The target is a DUF4406 domain-containing protein from Veillonella, and the sequence used here may be just one domain of it.

Target sequence: MTGQLIYVAHPYGGDGKNKASIDDIMKDFVLKDKYNTYLSPIHNFSMVYFEKRYAKGLEICLDMLDKCSILILCGDWQKSRGCIGEWAFAKAMGHKIYTLDEWKAYIETQGDISR

The site spans two target helices, one bearing Y54, A55, L58, E59 and L62 and the other running from R81 to M93, along with the loop Q78, K79 and S80. The starting design is a 71-residue minibinder that lays two helices across this surface.

Starting design: MKKKKLKGKSRLDAFKEAIEEMEEFIENTVEEFKEKGDEEKAEEFIEENKKTKKILKRYFKKILKKRKKKR

Here is the predicted structure of the unmutated complex.
Amino acid sequence: MTGQLIYVAHPYGGDGKNKASIDDIMKDFVLKDKYNTYLSPIHNFSMVYFEKRYAKGLEICLDMLDKCSILILCGDWQKSRGCIGEWAFAKAMGHKIYTLDEWKAYIETQGDISR
Amino acid sequence: MKKKKLKGKSRLDAFKEAIEEMEEFIENTVEEFKEKGDEEKAEEFIEENKKTKKILKRYFKKILKKRKKKR
Repeated sequence: MTGQLIYVAHPYGGDGKNKASIDDIMKDFVLKDKYNTYLSPIHNFSMVYFEKRYAKGLEICLDMLDKCSILILCGDWQKSRGCIGEWAFAKAMGHKIYTLDEWKAYIETQGDISR
Repeated sequence: MKKKKLKGKSRLDAFKEAIEEMEEFIENTVEEFKEKGDEEKAEEFIEENKKTKKILKRYFKKILKKRKKKR
């Protein structure tokens, strides 16, 4: 059984609204999709600080994204410099790219991926 | 499964195109900030995305180098 590694990109910046939003998104996917594996850079790095967080943090996130096959863009991603960067990398590398709503709809139309 | 229309186009070319599209997204967001009268956010967004582009270009060159070494 092989599921996909899916990168869930969400705006961040220490904003509690963004954290609550991505918490709910990840919980929903993890509980309902038993087939795919969802990675969130916000959750993966929640217990570790990156000094200056721009260069080092983005590079580590791109290392994670490079291992994934699918990028999901959440929230107001076009206004997030991190999400735009992840989008540009994924596009250049040929990842499948979805917004959150597109991915939810895609899963439903593809049937029983989760089973 | 057949070939895409990527003939004559490298991953470097694909990356350059992605950067151009990224710049379009940045411009749109900058215009939104300016329409709301938030010139400080517009300038900050431009500056931060210059940093992001620099990091992406450096990272992408590293990835291309690794993939050529792998054969």

All structures here are computed, and every effect on binding is a prediction, not a measurement. Each round applies mutations to the current lead, which at first is the starting design, and is judged against that lead.

Round 1 makes T52->L in the binder's second helix, where the threonine only grazes the target's L58, R81 and G85. With this mutation applied, predicted binding is maintained. The leucine settles against target R81, I84 and G85, while binder M22 loses its contact with target A88. The gain and the loss may offset each other, and the mutation is not kept.

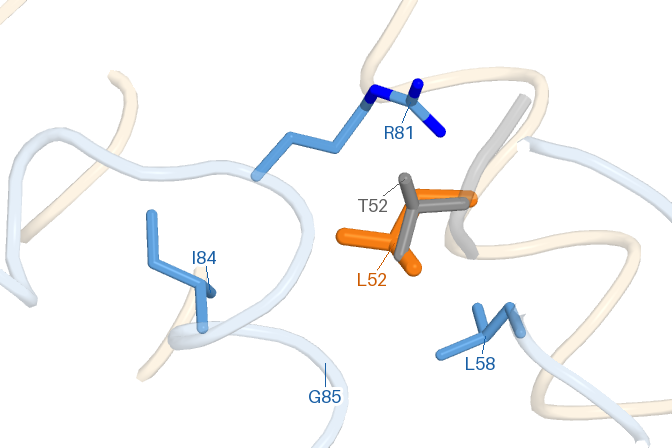
T52->L near target L58, R81, I84 and G85, with the old side chain in gray, the new one in orange and target residues in blue. Here and below, any dashes link polar atoms that lie close in one sampled model; the text follows the consensus of the predictions, so the two can differ.

Round 2 combines E21->F, F25->Y and N49->Q. In the first helix, E21 lies against the target's W87 and forms a salt bridge with its K91, and F25 touches target W77, Q78 and W87. In the second, N49 brushes target R81 and I84. Predicted binding deteriorates after these mutations, so the current lead stands. F21 touches target W87 and K91 but cannot form the salt bridge, Y25 trades target W77 for I84, and Q49 rests on target R81. Losing a polar side chain beside the lysine may be costly, though the three effects cannot be separated.

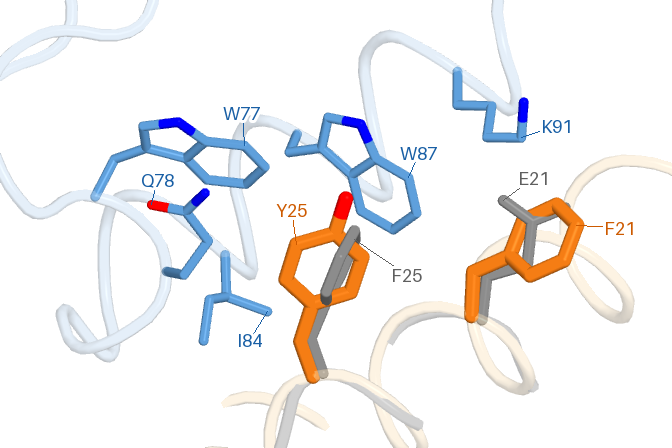
F25->Y and E21->F, with target W77, Q78, I84, W87 and K91.

Round 3 tries N49->W, K51->F and I63->K, all in the second helix. N49 lightly touches the target's R81 and I84, K51 has no lasting partner, and I63 just reaches target D66 and M93. Adding these mutations is expected to make binding weaker, and they are dropped. W49 meets target I84, F51 meets target Y54, and K63 lies along target F89 and M93 while forming a salt bridge with D66. Binder M22 also gains target W87. These added contacts do not explain the decline.

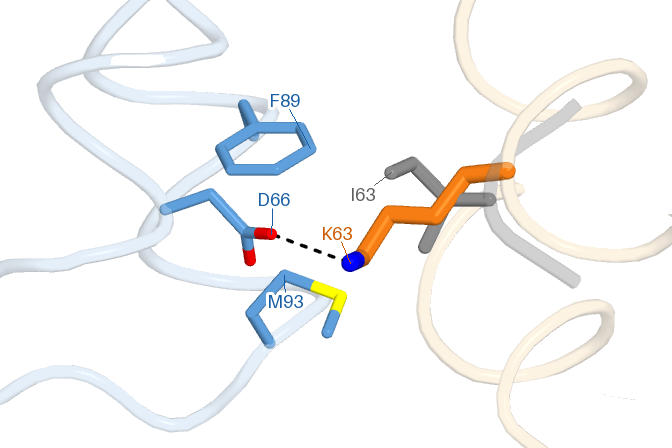
I63->K, with target D66, F89 and M93.

Round 4 makes F25->E, replacing the ring that sits against the target's W77, Q78 and W87. In this variant the modelled interaction is strengthened, and it becomes the current lead. Of those partners the glutamate keeps only W87, while neighbouring binder I26 now reaches target I84. A slimmer, flexible side chain may let the first helix seat better, and a negative charge plausibly suits a region with lysines and an arginine nearby, although no salt bridge appears at this position.

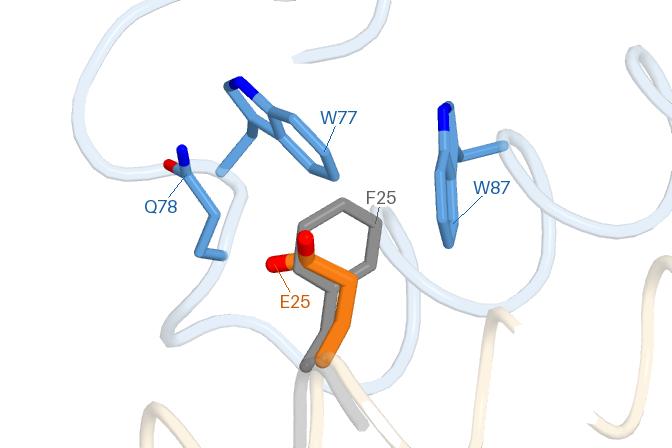
F25->E, with target W77, Q78 and W87.

Round 5 brings together E21->V, E48->I and L56->F. E21 touches the target's W87 and pairs with its K91, E48 lies against target R81, and L56 covers target G85. The resulting binder is predicted to underperform the current lead by a wide margin and is set aside. V21 retains only target W87, I48 stays on target R81, and F56 spreads over target L58, L62 and G85. Binder I63 gains target M93, but binder A14, I26 and F45 lose target A92, I84 and K79, respectively. Such scattered losses suggest that the helices shift, perhaps pushed by the larger ring, and the missing salt bridge could add to the cost.

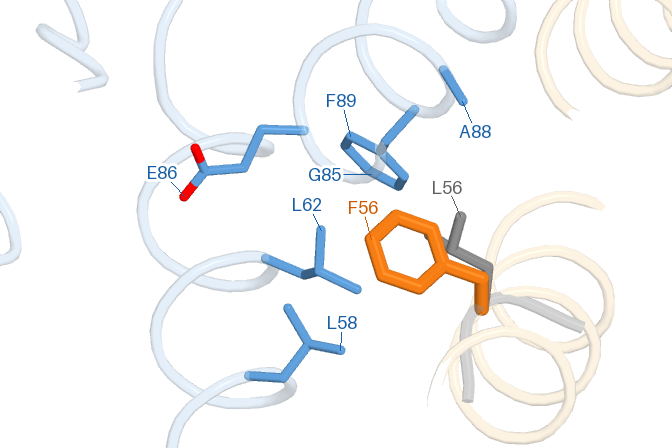
L56->F, with target L58, L62, G85, E86, A88 and F89.

Round 6 tests I26->T, at the first-helix residue that leans on the target's I84. Given this mutation, the expected binding is essentially unaltered, and the lead keeps its isoleucine. The threonine makes no consistent contact, while binder E25 picks up target Q78. In this design the hydrophobic contact seems dispensable, or else the neighbour makes up for it.

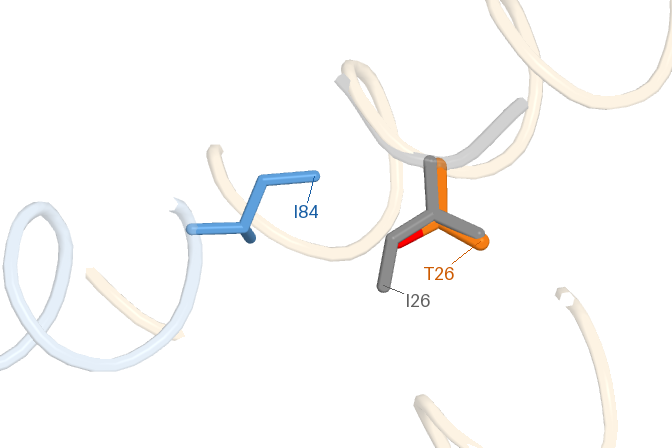
I26->T, with target I84.

Round 7 makes A18->L, where the first helix presents a methyl group to the target's A88 and A92. With leucine there, predicted binding is greatly reduced, so the alanine stays. L18 touches the same target alanines, but binder A14 comes away from target A92 and binder I26 from target I84. Small side chains facing each other let helices approach closely, and the leucine probably wedges these two apart.

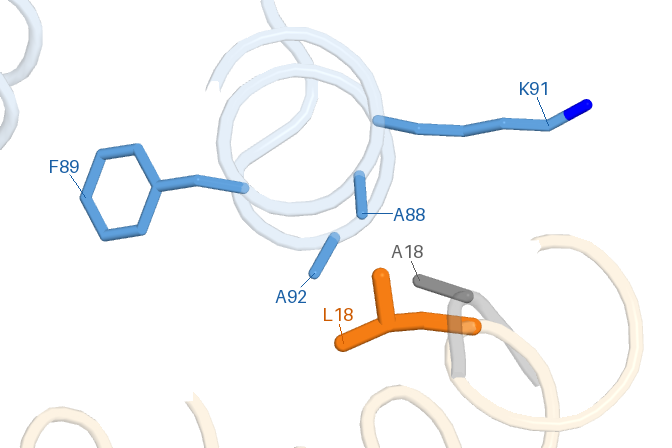
A18->L, with target A88, F89, K91 and A92.

Round 8 tries E48->Q on the second-helix glutamate that lies against the target's R81. Computed binding remains comparable, and the lead is unchanged. The glutamine holds the same contact. It has nearly the shape of glutamate without the charge, which suggests that charge matters little here.

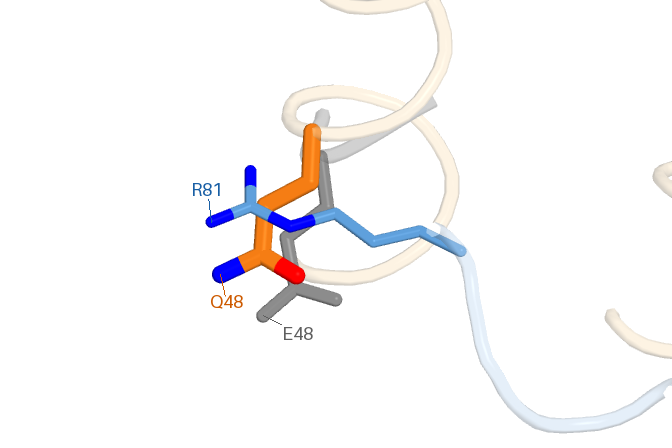
E48->Q, with target R81.

Round 9 combines N49->G, I55->V and Y59->V in the second helix. N49 touches the target's R81, and I55 touches its Y54, A55 and L58. Binder Y59 lies across target E59, L62, D63 and F89, hydrogen bonding to D63, including its backbone. Adding these mutations is predicted to make binding tighter, and all three pass into the new lead. G49 has no regular partner, V55 touches target A55, L58 and E59, and V59 keeps target E59 and F89. Elsewhere, binder F15, E25 and K51 gain target M93, I84 and Y54, respectively, while binder R11 loses M93. Each mutation shrinks a side chain, so a closer fit may outweigh the lost hydrogen bonds, but none can be credited individually.

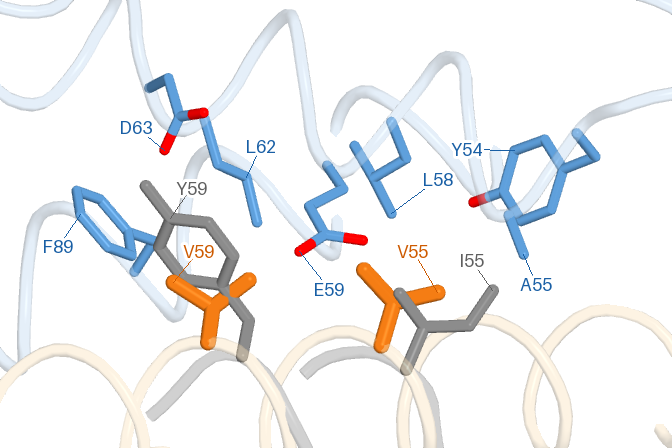
Y59->V and I55->V, with target Y54, A55, L58, E59, L62, D63 and F89.

Round 10 makes D13->N at a first-helix position with no persistent target contact. In this variant the predicted interaction is preserved, and the lead stays as it is. The asparagine also stays clear of the target, which probably explains why removing the charge has so little effect.

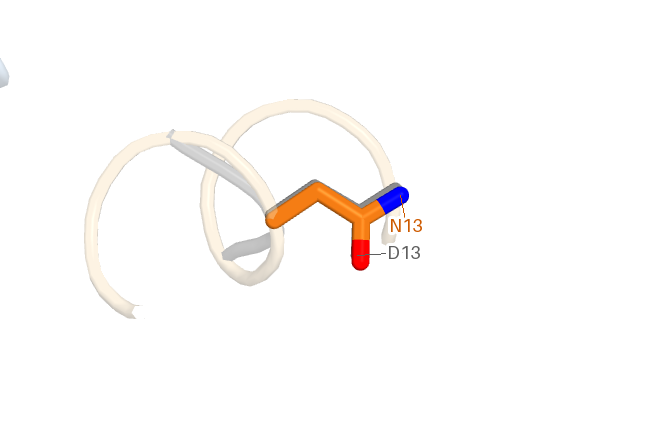
D13->N, with no target residue close enough to be drawn.

Round 11 applies I26->T to the current lead, in which I26 still rests on the target's I84. This binder is predicted to underperform the lead and is discarded. The threonine only skims I84. Binder F15 and F33 lose target M93 and K79, and binder T52 loses a hydrogen bond to the backbone of target R81. Binder F60 gains target M93, and binder E48 and K62 form salt bridges with target R81 and D63, apparently without making up the loss. Since the same mutation is neutral in round 6, the value of I26 seems to depend on how the rest of the binder sits.

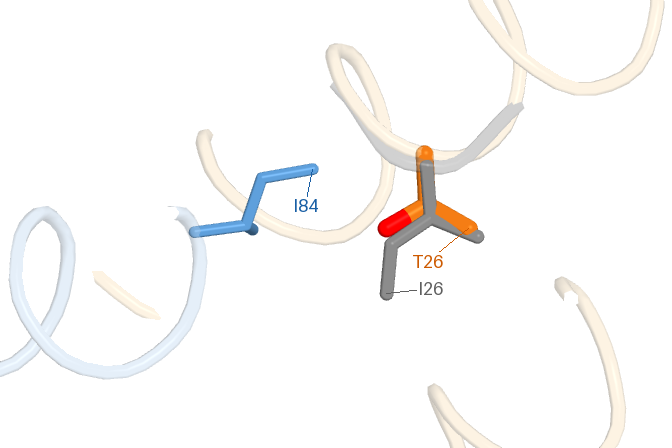
I26->T, with target I84.

Round 12 tests E21->I alone, replacing the glutamate that touches and forms a salt bridge with the target's K91. Given this mutation, the expected binding is sharply diminished, and E21 is retained. The isoleucine contacts target W87 instead of K91. Much as in round 11, the binder loses its F15 and F33 contacts with target M93 and K79, along with the T52 hydrogen bond to target R81, while binder E48, F60 and I63 gain interactions. A branched hydrophobic residue appears to be a poor substitute for a long polar one beside K91, in line with rounds 2 and 5.

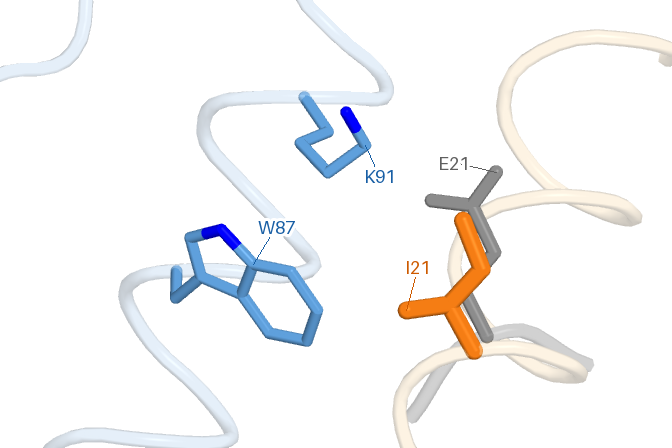
E21->I, with target W87 and K91.

Round 13 makes K51->V. The lysine touches the target's Y54 and sits near the like charge of its R81. With valine in place, predicted binding is maintained, and the mutation is not adopted. V51 keeps the Y54 contact and removes the charge, so any repulsion from the arginine is probably minor.

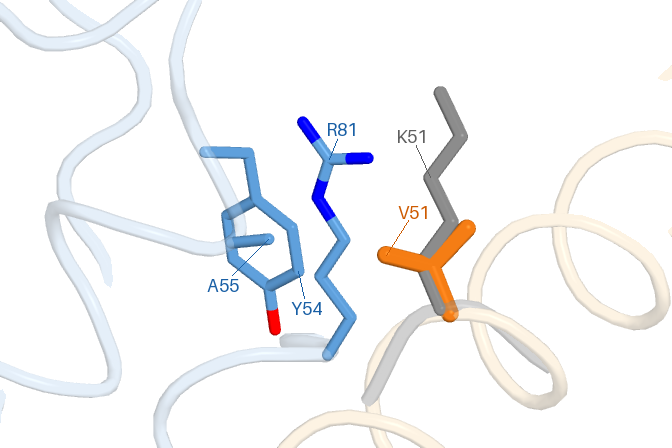
K51->V, with target Y54, A55 and R81.

Round 14 combines R11->A, A14->P and E21->K in the first helix. R11 grazes the target's A92 and M93, A14 grazes its A92, and E21 pairs with its K91. Computed binding remains comparable, leaving the lead in place. A11 has no stable contact, P14 still only brushes target A92, and K21 lies against target W87 and K91. Unless the other mutations mask a cost, tolerance of this charge reversal implies that the salt bridge is not essential. What glutamate and lysine share is a long, flexible side chain with a polar tip.

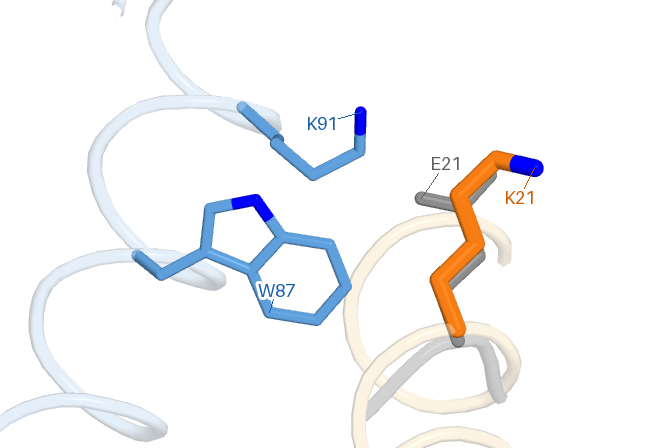
E21->K, with target W87 and K91.

Round 15 tries E48->S, L56->Y and V59->A. In the lead, E48 touches the target's R81, L56 its G85 and F89, and V59 its E59 and F89. Adding these mutations is expected to make binding much weaker, and none is carried forward. S48 stays on target R81. Y56 reaches target L58, L62 and G85 and hydrogen bonds to the backbone of G82, while A59 keeps only target E59, so both positions let go of target F89. Binder T52, F60 and I63 gain contacts, but binder F15 loses target A92 and M93, and binder F45 loses target S80. As in round 5, a ring over G85 may displace the binder, though neither round isolates that change.

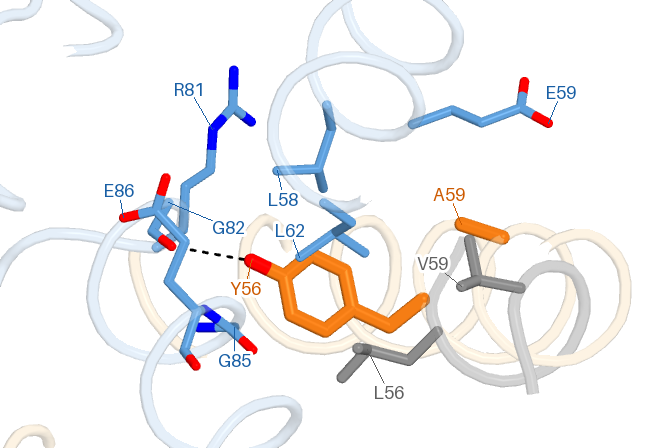
L56->Y and V59->A, with target L58, E59, L62, R81, G82, G85 and E86.

Round 16 makes F33->W, at the first-helix ring that rests on the target's K79. In this variant the modelled interaction is preserved, and the lead keeps phenylalanine. The tryptophan touches the same lysine and finds no new partner, so the larger ring seems to add little.

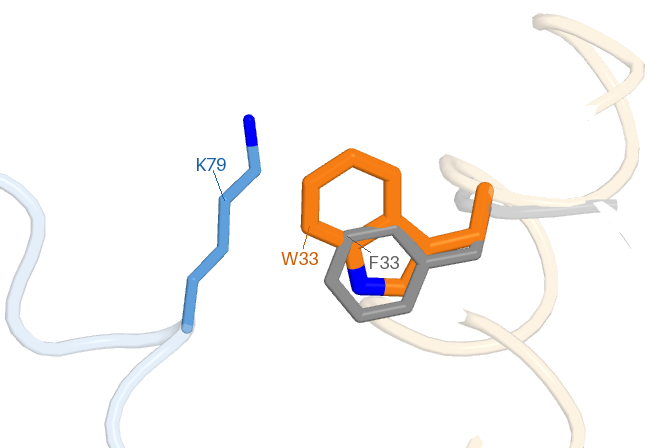
F33->W, with target K79.

The best design overall is the lead from round 9, carrying F25->E, N49->G, I55->V and Y59->V. It is predicted to bind better than the starting design, and its interface is modelled with confidence.

Final design: MKKKKLKGKSRLDAFKEAIEEMEEEIENTVEEFKEKGDEEKAEEFIEEGKKTKKVLKRVFKKILKKRKKKR

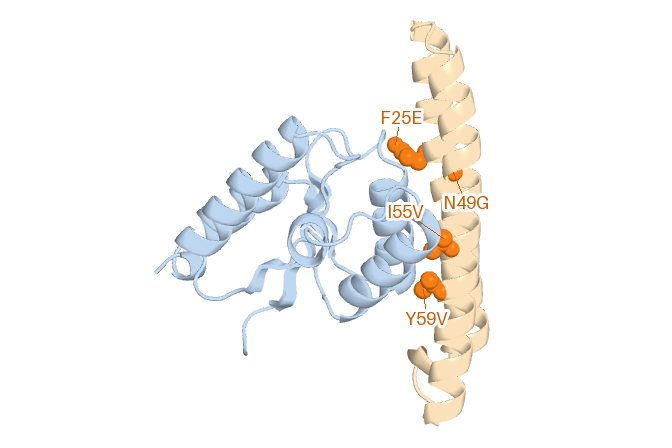
The final complex, with the target in pale blue, the binder in pale orange and the side chains that differ from the start as orange spheres.

The predictions favor a binder that fits closely over the target's small residues G85, A88 and A92. On the first helix, that means alanine rather than leucine at 18, a long polar side chain at 21 beside target K91, glutamate rather than phenylalanine at 25, and isoleucine at 26 against target I84. Binder F15 and M22 complete this hydrophobic face, while T29 and F33 hold the target's loop, though of these only F33 is varied.

On the second helix, the predictions favor moderately sized aliphatic residues: leucine at 56 over target G85 and F89, and valines at 55 and 59, which are supported only as a set with glycine at 49. Binder F45 covers the target's loop and I84, F60 and I63 meet target F89, and R58 and K62 pair with target E59. Charge appears to matter little at binder positions 13, 48 and 51. The changes to avoid are bulk at 18, a hydrophobic residue at 21, threonine at 26 in the final setting and, less certainly, an aromatic ring at 56. Extra contacts or salt bridges do not by themselves improve predicted binding, and both improvements come with smaller side chains.